The target was a DNA-directed DNA polymerase, or one domain of it.

Target sequence: MNPRNYKAVDWQTRYNELANNTENKLLKHFYAGAYNQDKAAVEDVPFVAMDFETTGLNSQDDDIVSVGLVPFNLRRIYCKHSRHWVVQPRRNLHEESILIHGITHSEVDDAPDFNRIIEPLLEALSGKVVVVHYAAIERHFLNNALLLRLKEGIEFALVDTMELEKRALKARQGVLGRLFNTKLGSLRLTDCRERYSLPPYNNHNALTDALATAELLQAQLSHHYRVDTPISELWV

Starting minibinder sequence: MELENYKEMVEDFVDHLPDDEDDDTKEIIISIIAQQLTYILKNFPNSKDVLEYFKEKLKKIGLKMYIKDGKVYVEEIKN

Predicted structure:
Amino acid sequence: MNPRNYKAVDWQTRYNELANNTENKLLKHFYAGAYNQDKAAVEDVPFVAMDFETTGLNSQDDDIVSVGLVPFNLRRIYCKHSRHWVVQPRRNLHEESILIHGITHSEVDDAPDFNRIIEPLLEALSGKVVVVHYAAIERHFLNNALLLRLKEGIEFALVDTMELEKRALKARQGVLGRLFNTKLGSLRLTDCRERYSLPPYNNHNALTDALATAELLQAQLSHHYRVDTPISELWV
Amino acid sequence: MELENYKEMVEDFVDHLPDDEDDDTKEIIISIIAQQLTYILKNFPNSKDVLEYFKEKLKKIGLKMYIKDGKVYVEEIKN
């Protein structure tokens, strides 16, 4: 796909519309405080990396079981302000499935419903640009979780490190790479990180993956973009 | 990246370690710090001064650091 055909979302206008039209008080407050400075240089943007662990890949049938959040900017990752929640899925986990994400049956049984973390989650996202590795998953799962509990879904701007890496790999491929049918490299988080000489981490929980995603975006922006690049060129 | 860049990365995590002892978050961040230091150990033969710097810095915040079988471990000091 030609990058010029990738339609930029006008989040400044959209957040203003959502702040005016949304009925739920928590969501209305989130939209009113949302980061909407579309011309801000990426070096000035406050980011928050987000990762979910889920019971599966189907946002209609599967549930969020943990959330990791890490605020950061281009110069610093704020581990001190990171958040990690384990939540009880709507559907009972079979005992074998509990081990999928390194979360025990007793941790899930003792965990609150997702409803109990909505307000602190939205507060942690407020005023920051959300960063994920693969936007479709996080968007659909969060939207569905909020729709079920608040009767309204959520729309939000985000930067997708998988998409940015795809762009970088296509740029390296060039005309010769297309002529020889060379394969693009992996877009898995671990493999993306390796291309920037970032340390490998044990990627079995939402907080570690959020940290890894934050570091990946810092590296991608450092290697491929000017520090004065407007955020509107990156968010979707 | 050069050794100094990795030192700065680790230092940012150490300086911003969560204070809450009842939170799994602190344990996860400590594990990440150990993995960052292991990467430094494995990829930079002249890293002894940097590793010693972090050993002393971590000790000041109640964490012990040791090396075993080519890996760095970081654990809370038990008293």

All structures and binding effects described here were predicted by computation, not measured.

The first design carried D24G, which was predicted to impair binding relative to the starting sequence, the initial reference. Binder D24, in helix 2, had lain close to the like charge of target E107, whereas glycine made no lasting contact. Binder M9 and H16 gained packing, but binder T25 and I32 lost theirs against target L207 and T208, respectively. Glycine may have loosened the helix enough to outweigh any relief from repulsion.

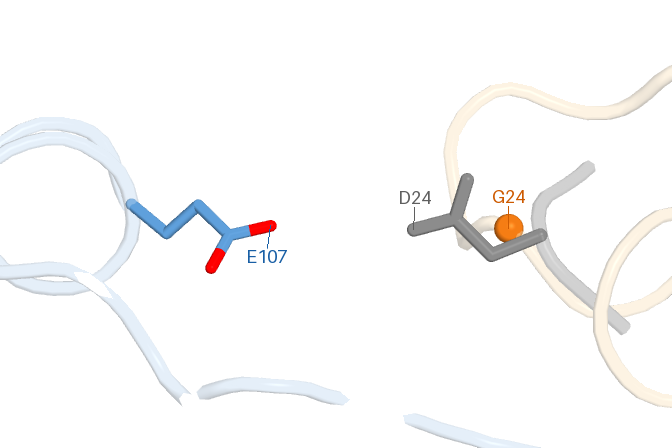
D24G beside target E107, with the old side chain in gray, the new residue in orange and the target in blue. Dashes in these pictures mark polar contacts in a single prediction; the text counts only contacts that most of the models share.

Q35S, further along helix 2, lowered predicted affinity. The glutamine had rested against target Y201 and hydrogen-bonded to the backbone of target N202. Serine kept the tyrosine contact but not the hydrogen bond, probably because it was too short to reach.

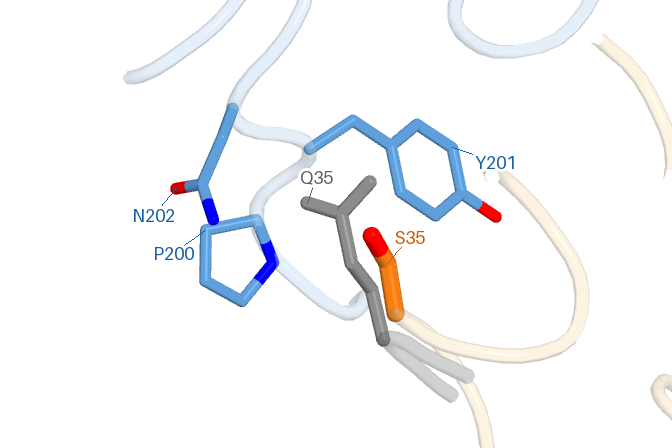
Q35S with target P200, Y201 and N202.

Q35R, at the same position, was predicted to be severely damaging. The binder could no longer be placed reliably on the target, so no new contacts could be assigned. Taken with the serine result, this suggested that glutamine's length and neutral amide both suited the site at target Y201 and N202.

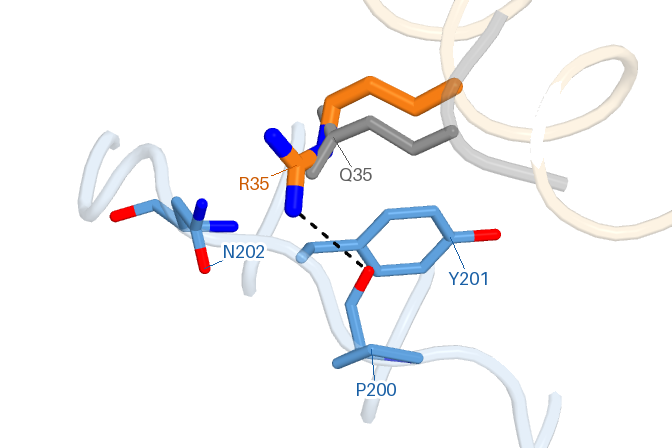
Q35R near target P200, Y201 and N202.

The helix 2 substitution T25I was predicted to improve binding. Threonine had contacted only target L207, while isoleucine also reached target S82, R83 and H84. Elsewhere, binder Y6 gained packing against target S197. A larger, nonpolar side chain that retained threonine's β-branch appeared to fill the space between the target's strand and the helix bearing L207. This design became the reference.

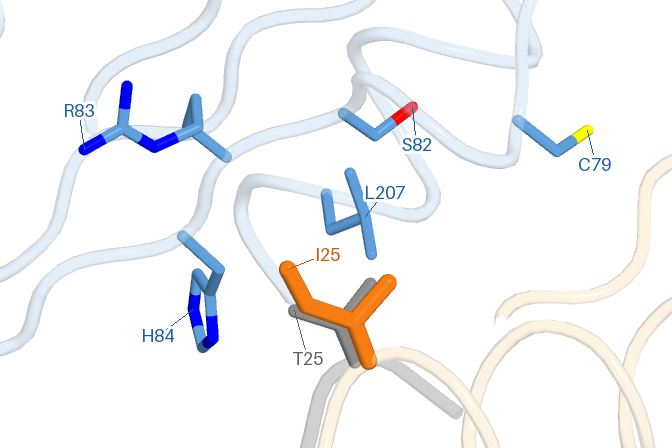
T25I among target C79, S82, R83, H84 and L207.

With I32F, also in helix 2, predicted affinity was much lower. The isoleucine had nestled against target Y201, T208 and L211, and the phenylalanine design yielded no dependable model of the complex. A rigid aromatic ring may have been too bulky for this space.

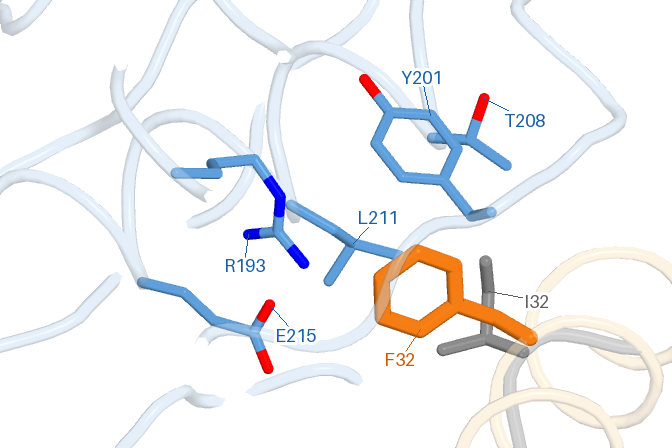
I32F with target Y201, T208, L211 and nearby residues.

I25L was predicted to diminish binding. Where isoleucine had packed against target S82, R83, H84 and L207, leucine only grazed S82, H84 and L207. Helix 1 was also affected: binder D12 and F13 lost contacts with target I77, and binder H16 lost its backbone hydrogen bond to target K80. Because leucine and isoleucine are isomers, the preference probably reflected shape more than hydrophobicity.

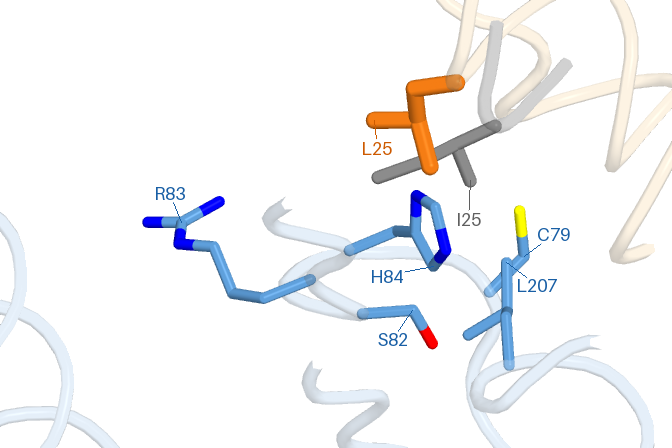
I25L among target C79, S82, R83, H84 and L207.

P18W, in helix 1, was predicted to be neutral. Proline had lain against target C79 and K80, but tryptophan found no stable partner, and the binder shifted on the target. Binder M9 moved from target P199 to I77 and C79, binder D12 gained a hydrogen bond to the backbone of target C79, and binder Y6 lost its hold on target S197. These gains and losses seemed to cancel, and the reference was retained.

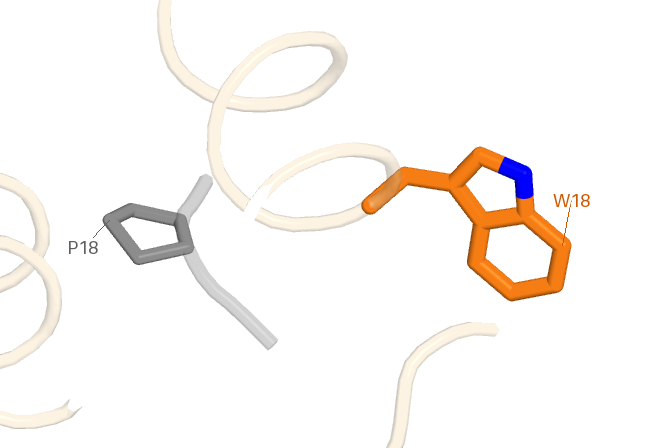
P18W, with the previous binder superposed on the new pose and no target residue near enough to be drawn.

P18S likewise left predicted affinity about the same and was not carried forward. Serine also gave up proline's packing against target C79 and K80, and the binder shifted with the same exchange of contacts. That such different side chains behaved alike suggested that the movement came from removing proline.

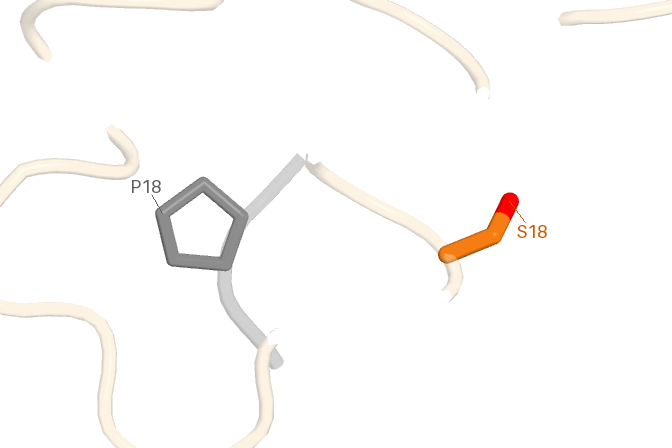
P18S, with the previous binder overlaid on the new pose and no target residue within drawing range.

The helix 2 substitution I29H was predicted to be strongly deleterious. Isoleucine had packed against target C79 and L211, and with histidine no credible binding arrangement emerged. The polar imidazole was presumably a poor match for this nonpolar patch, where burial would have cost it hydrogen bonds to water.

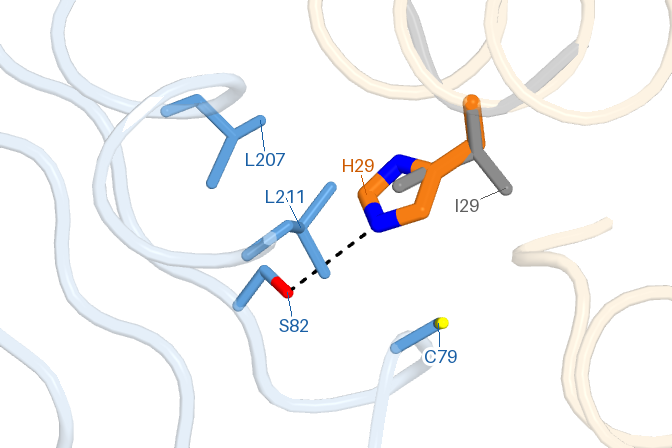
I29H with target C79, S82, L207 and L211.

A design combining F13M in helix 1 with Y39T in helix 2 had far lower predicted affinity. In the reference, binder F13 contacted target I77, C79, L211 and E215, and binder Y39 lay on target P199 and P200. The new complex was too uncertain to interpret. Losing aromatic surface in both helices was a plausible cause, but the effect could not be assigned to either substitution.

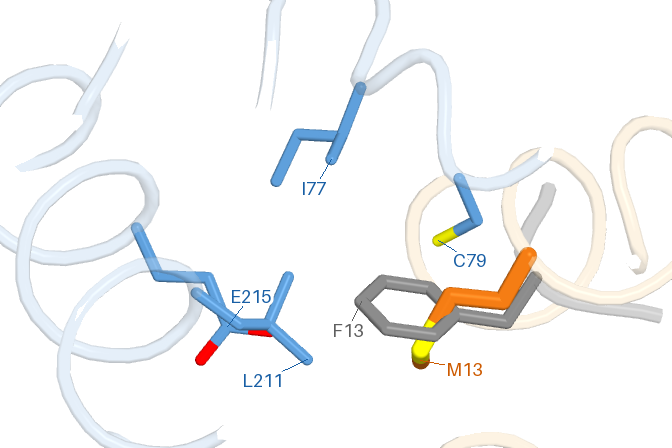
F13M with target I77, C79, L211 and E215.

F13K, made alone, was predicted to boost binding greatly. Lysine gave up phenylalanine's contact with target I77, but still packed against target C79 and L211 and now formed a salt bridge with target E215. It apparently matched both parts of the site, laying its methylene groups along the nonpolar surface and presenting a positive charge to the carboxylate. This design, containing T25I and F13K, became the reference.

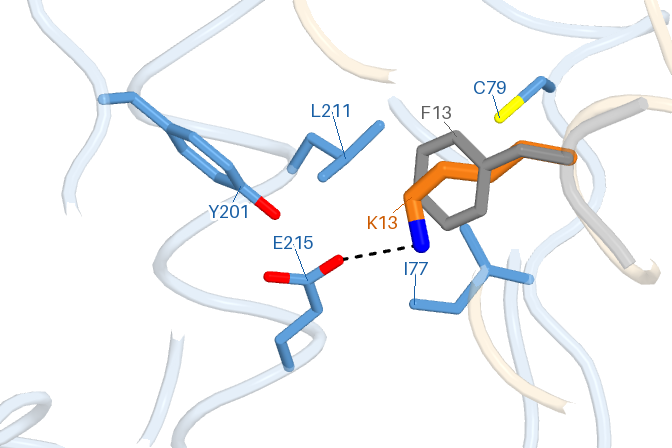
F13K with target I77, C79, Y201, L211 and E215.

Together, D12T in helix 1 and Y39R in helix 2 were predicted to impair binding severely. Binder D12 had formed a salt bridge with target R76 and a hydrogen bond to the backbone of target I77, while binder Y39 had covered target P199 and P200. No reliable placement was obtained for the new design. Threonine lacked the charge to pair with R76, and arginine lacked a ring to lay against the prolines, so either change or both could have been responsible.

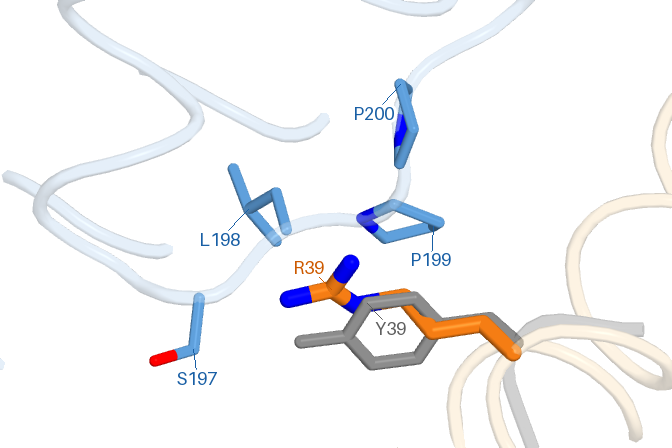
Y39R beside target S197, L198, P199 and P200.

I32A was predicted to be advantageous and was carried into the reference. Isoleucine had touched target Y201, T208 and L211, whereas alanine retained only Y201, so the contacts alone did not explain the gain. Alanine favors helices more than β-branched isoleucine does, and it may also have eased the fit at a site that had not accommodated phenylalanine.

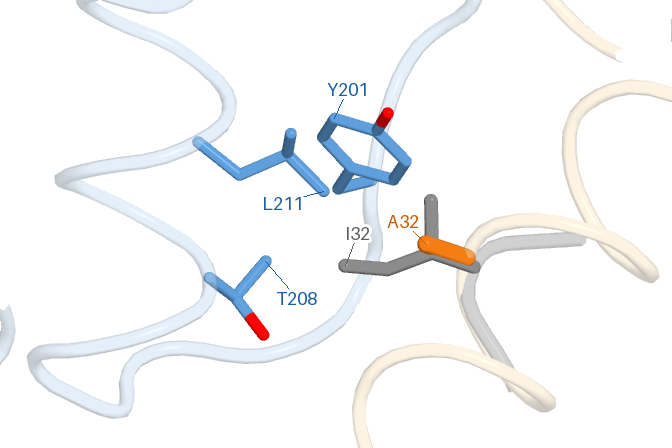
I32A with target Y201, T208 and L211.

Pairing H16D in helix 1 with D20I in the following loop gave higher predicted affinity. Histidine had packed against target R76 and Y78 and made a backbone-to-backbone hydrogen bond with target K80. Aspartate instead formed a salt bridge with R76, and both packed against target C79 and K80 and hydrogen-bonded to their backbone. Binder D20 had lacked a consistent partner, whereas I20 settled onto the same C79 and K80.

Nearby, binder D12 exchanged its hydrogen bond to target I77 for one from its own backbone to target R76. Binder D19 gained contact with target K80, and binder P18 lost its packing. Charge pairing and added nonpolar contact were both plausible contributors, although neither substitution was tested alone. Both were kept in the new reference.

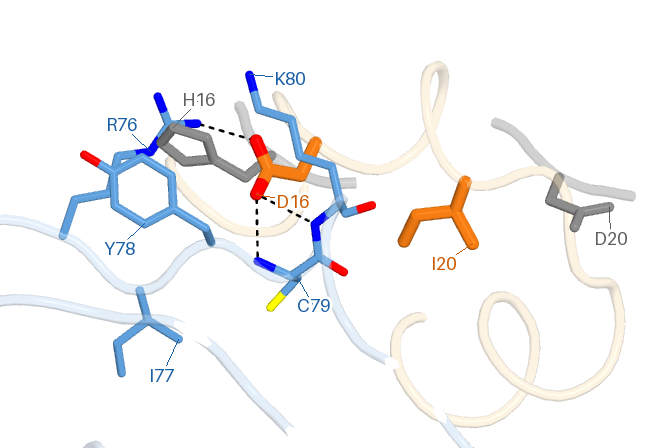
H16D and D20I along target R76, I77, Y78, C79 and K80.

The helix 2 pair A32L and Q36F was predicted to be tolerated, with no clear change from the reference. Leucine added target T208 and L211 to alanine's contact with Y201. Binder Q36 had packed against target P199 and Y201 and hydrogen-bonded to target Y201 and E215, while phenylalanine kept only P199. Binder Y39 gained target S197 and L198, but binder Y6 lost target P199 and binder S31 lost its hydrogen bond to target N203. These effects may have offset one another, and the result cautioned against concluding that position 32 had to be small. The pair was not adopted.

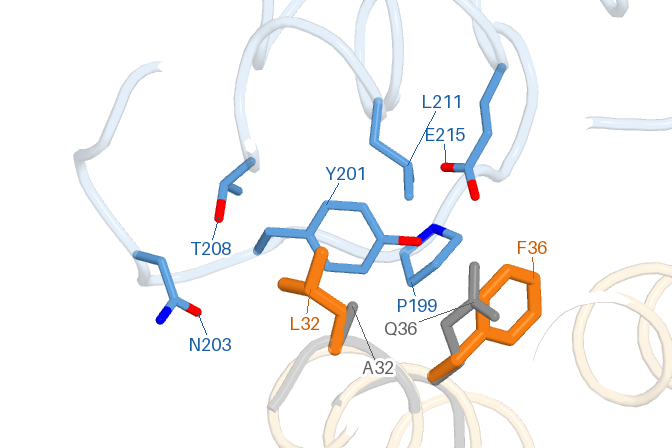
A32L and Q36F with target P199, Y201, N203, T208, L211 and E215.

Q36L on its own was predicted to be neutral. Leucine preserved the packing against target P199 and Y201 without glutamine's hydrogen bonds, and binder D12 lost its backbone hydrogen bond to target R76. The amide's bonds therefore seemed to offer little net benefit over nonpolar contact, perhaps because they only repaid the cost of removing it from water. The reference kept Q36.

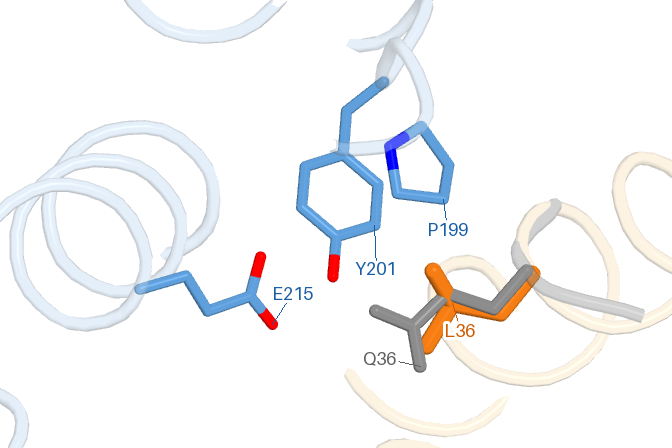
Q36L with target P199, Y201 and E215.

Predicted affinity was essentially unchanged by D19T, at the end of helix 1. Aspartate had rested against target K80 without forming a salt bridge, and threonine merely brushed it. The contact appeared to be peripheral, and the substitution was not retained.

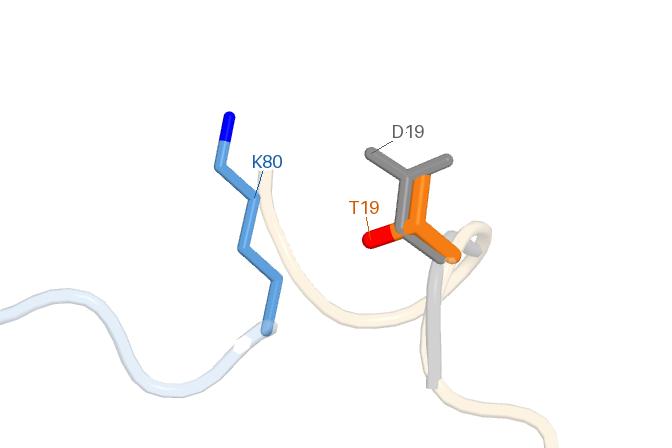
D19T beside target K80.

S31A, in helix 2, was predicted to be tolerated without improving binding. Serine had hydrogen-bonded to target N203, with which alanine made only a glancing contact. That bond probably contributed little, and the reference stayed as it was.

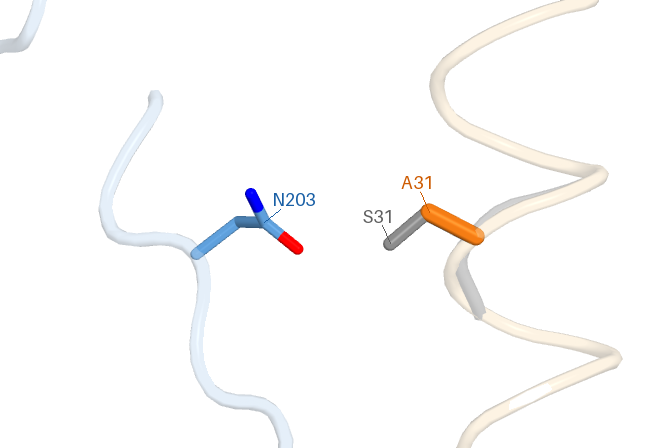
S31A beside target N203.

The best design overall thus carried F13K, H16D, D20I, T25I and I32A. Its interface was modelled with confidence, and its predicted binding was far better than that of the starting minibinder.

Final sequence: MELENYKEMVEDKVDDLPDIEDDDIKEIIISAIAQQLTYILKNFPNSKDVLEYFKEKLKKIGLKMYIKDGKVYVEEIKN

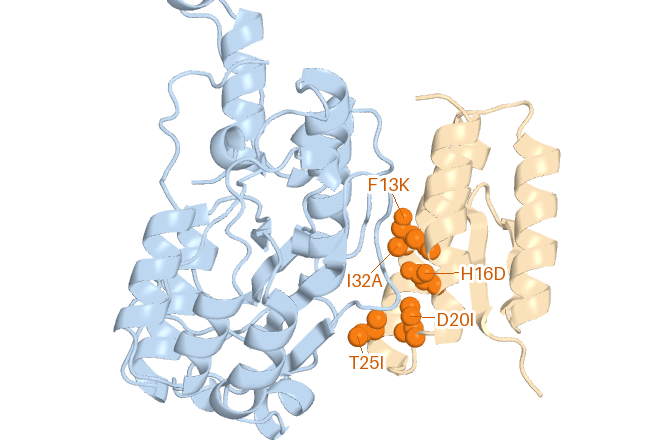
The whole final complex, with the target in pale blue, the binder in pale orange and the side chains that differ from the start as orange spheres.

Overall, the predictions favored a binder whose helix 1 complemented the target's charges. The clearest preference was for lysine at binder position 13, lying across target C79 and L211 and pairing with E215. Aspartates at binder positions 12 and 16 engaged target R76, and isoleucine at loop position 20 covered target C79 and K80, although the evidence for these came only from paired substitutions. Binder Y6 and M9 contacted target S197, P199 and E215 but were never varied.

In helix 2, the predictions favored closely fitted, mostly nonpolar side chains: isoleucine at position 25 between target H84 and L207, isoleucine at 29 against target C79, and alanine at 32 against target Y201, with leucine tolerated there alongside Q36F. Glutamine was preferred at binder position 35, where it reached the backbone of target N202. Tyrosine at 39 covered target P199 and P200, and both designs that replaced it fared much worse, though each carried a second substitution. Binder positions 18, 19, 31 and 36 accepted the replacements tried. The predictions argued against glycine at binder position 24, leucine at 25, histidine at 29, phenylalanine at 32, and serine or arginine at 35.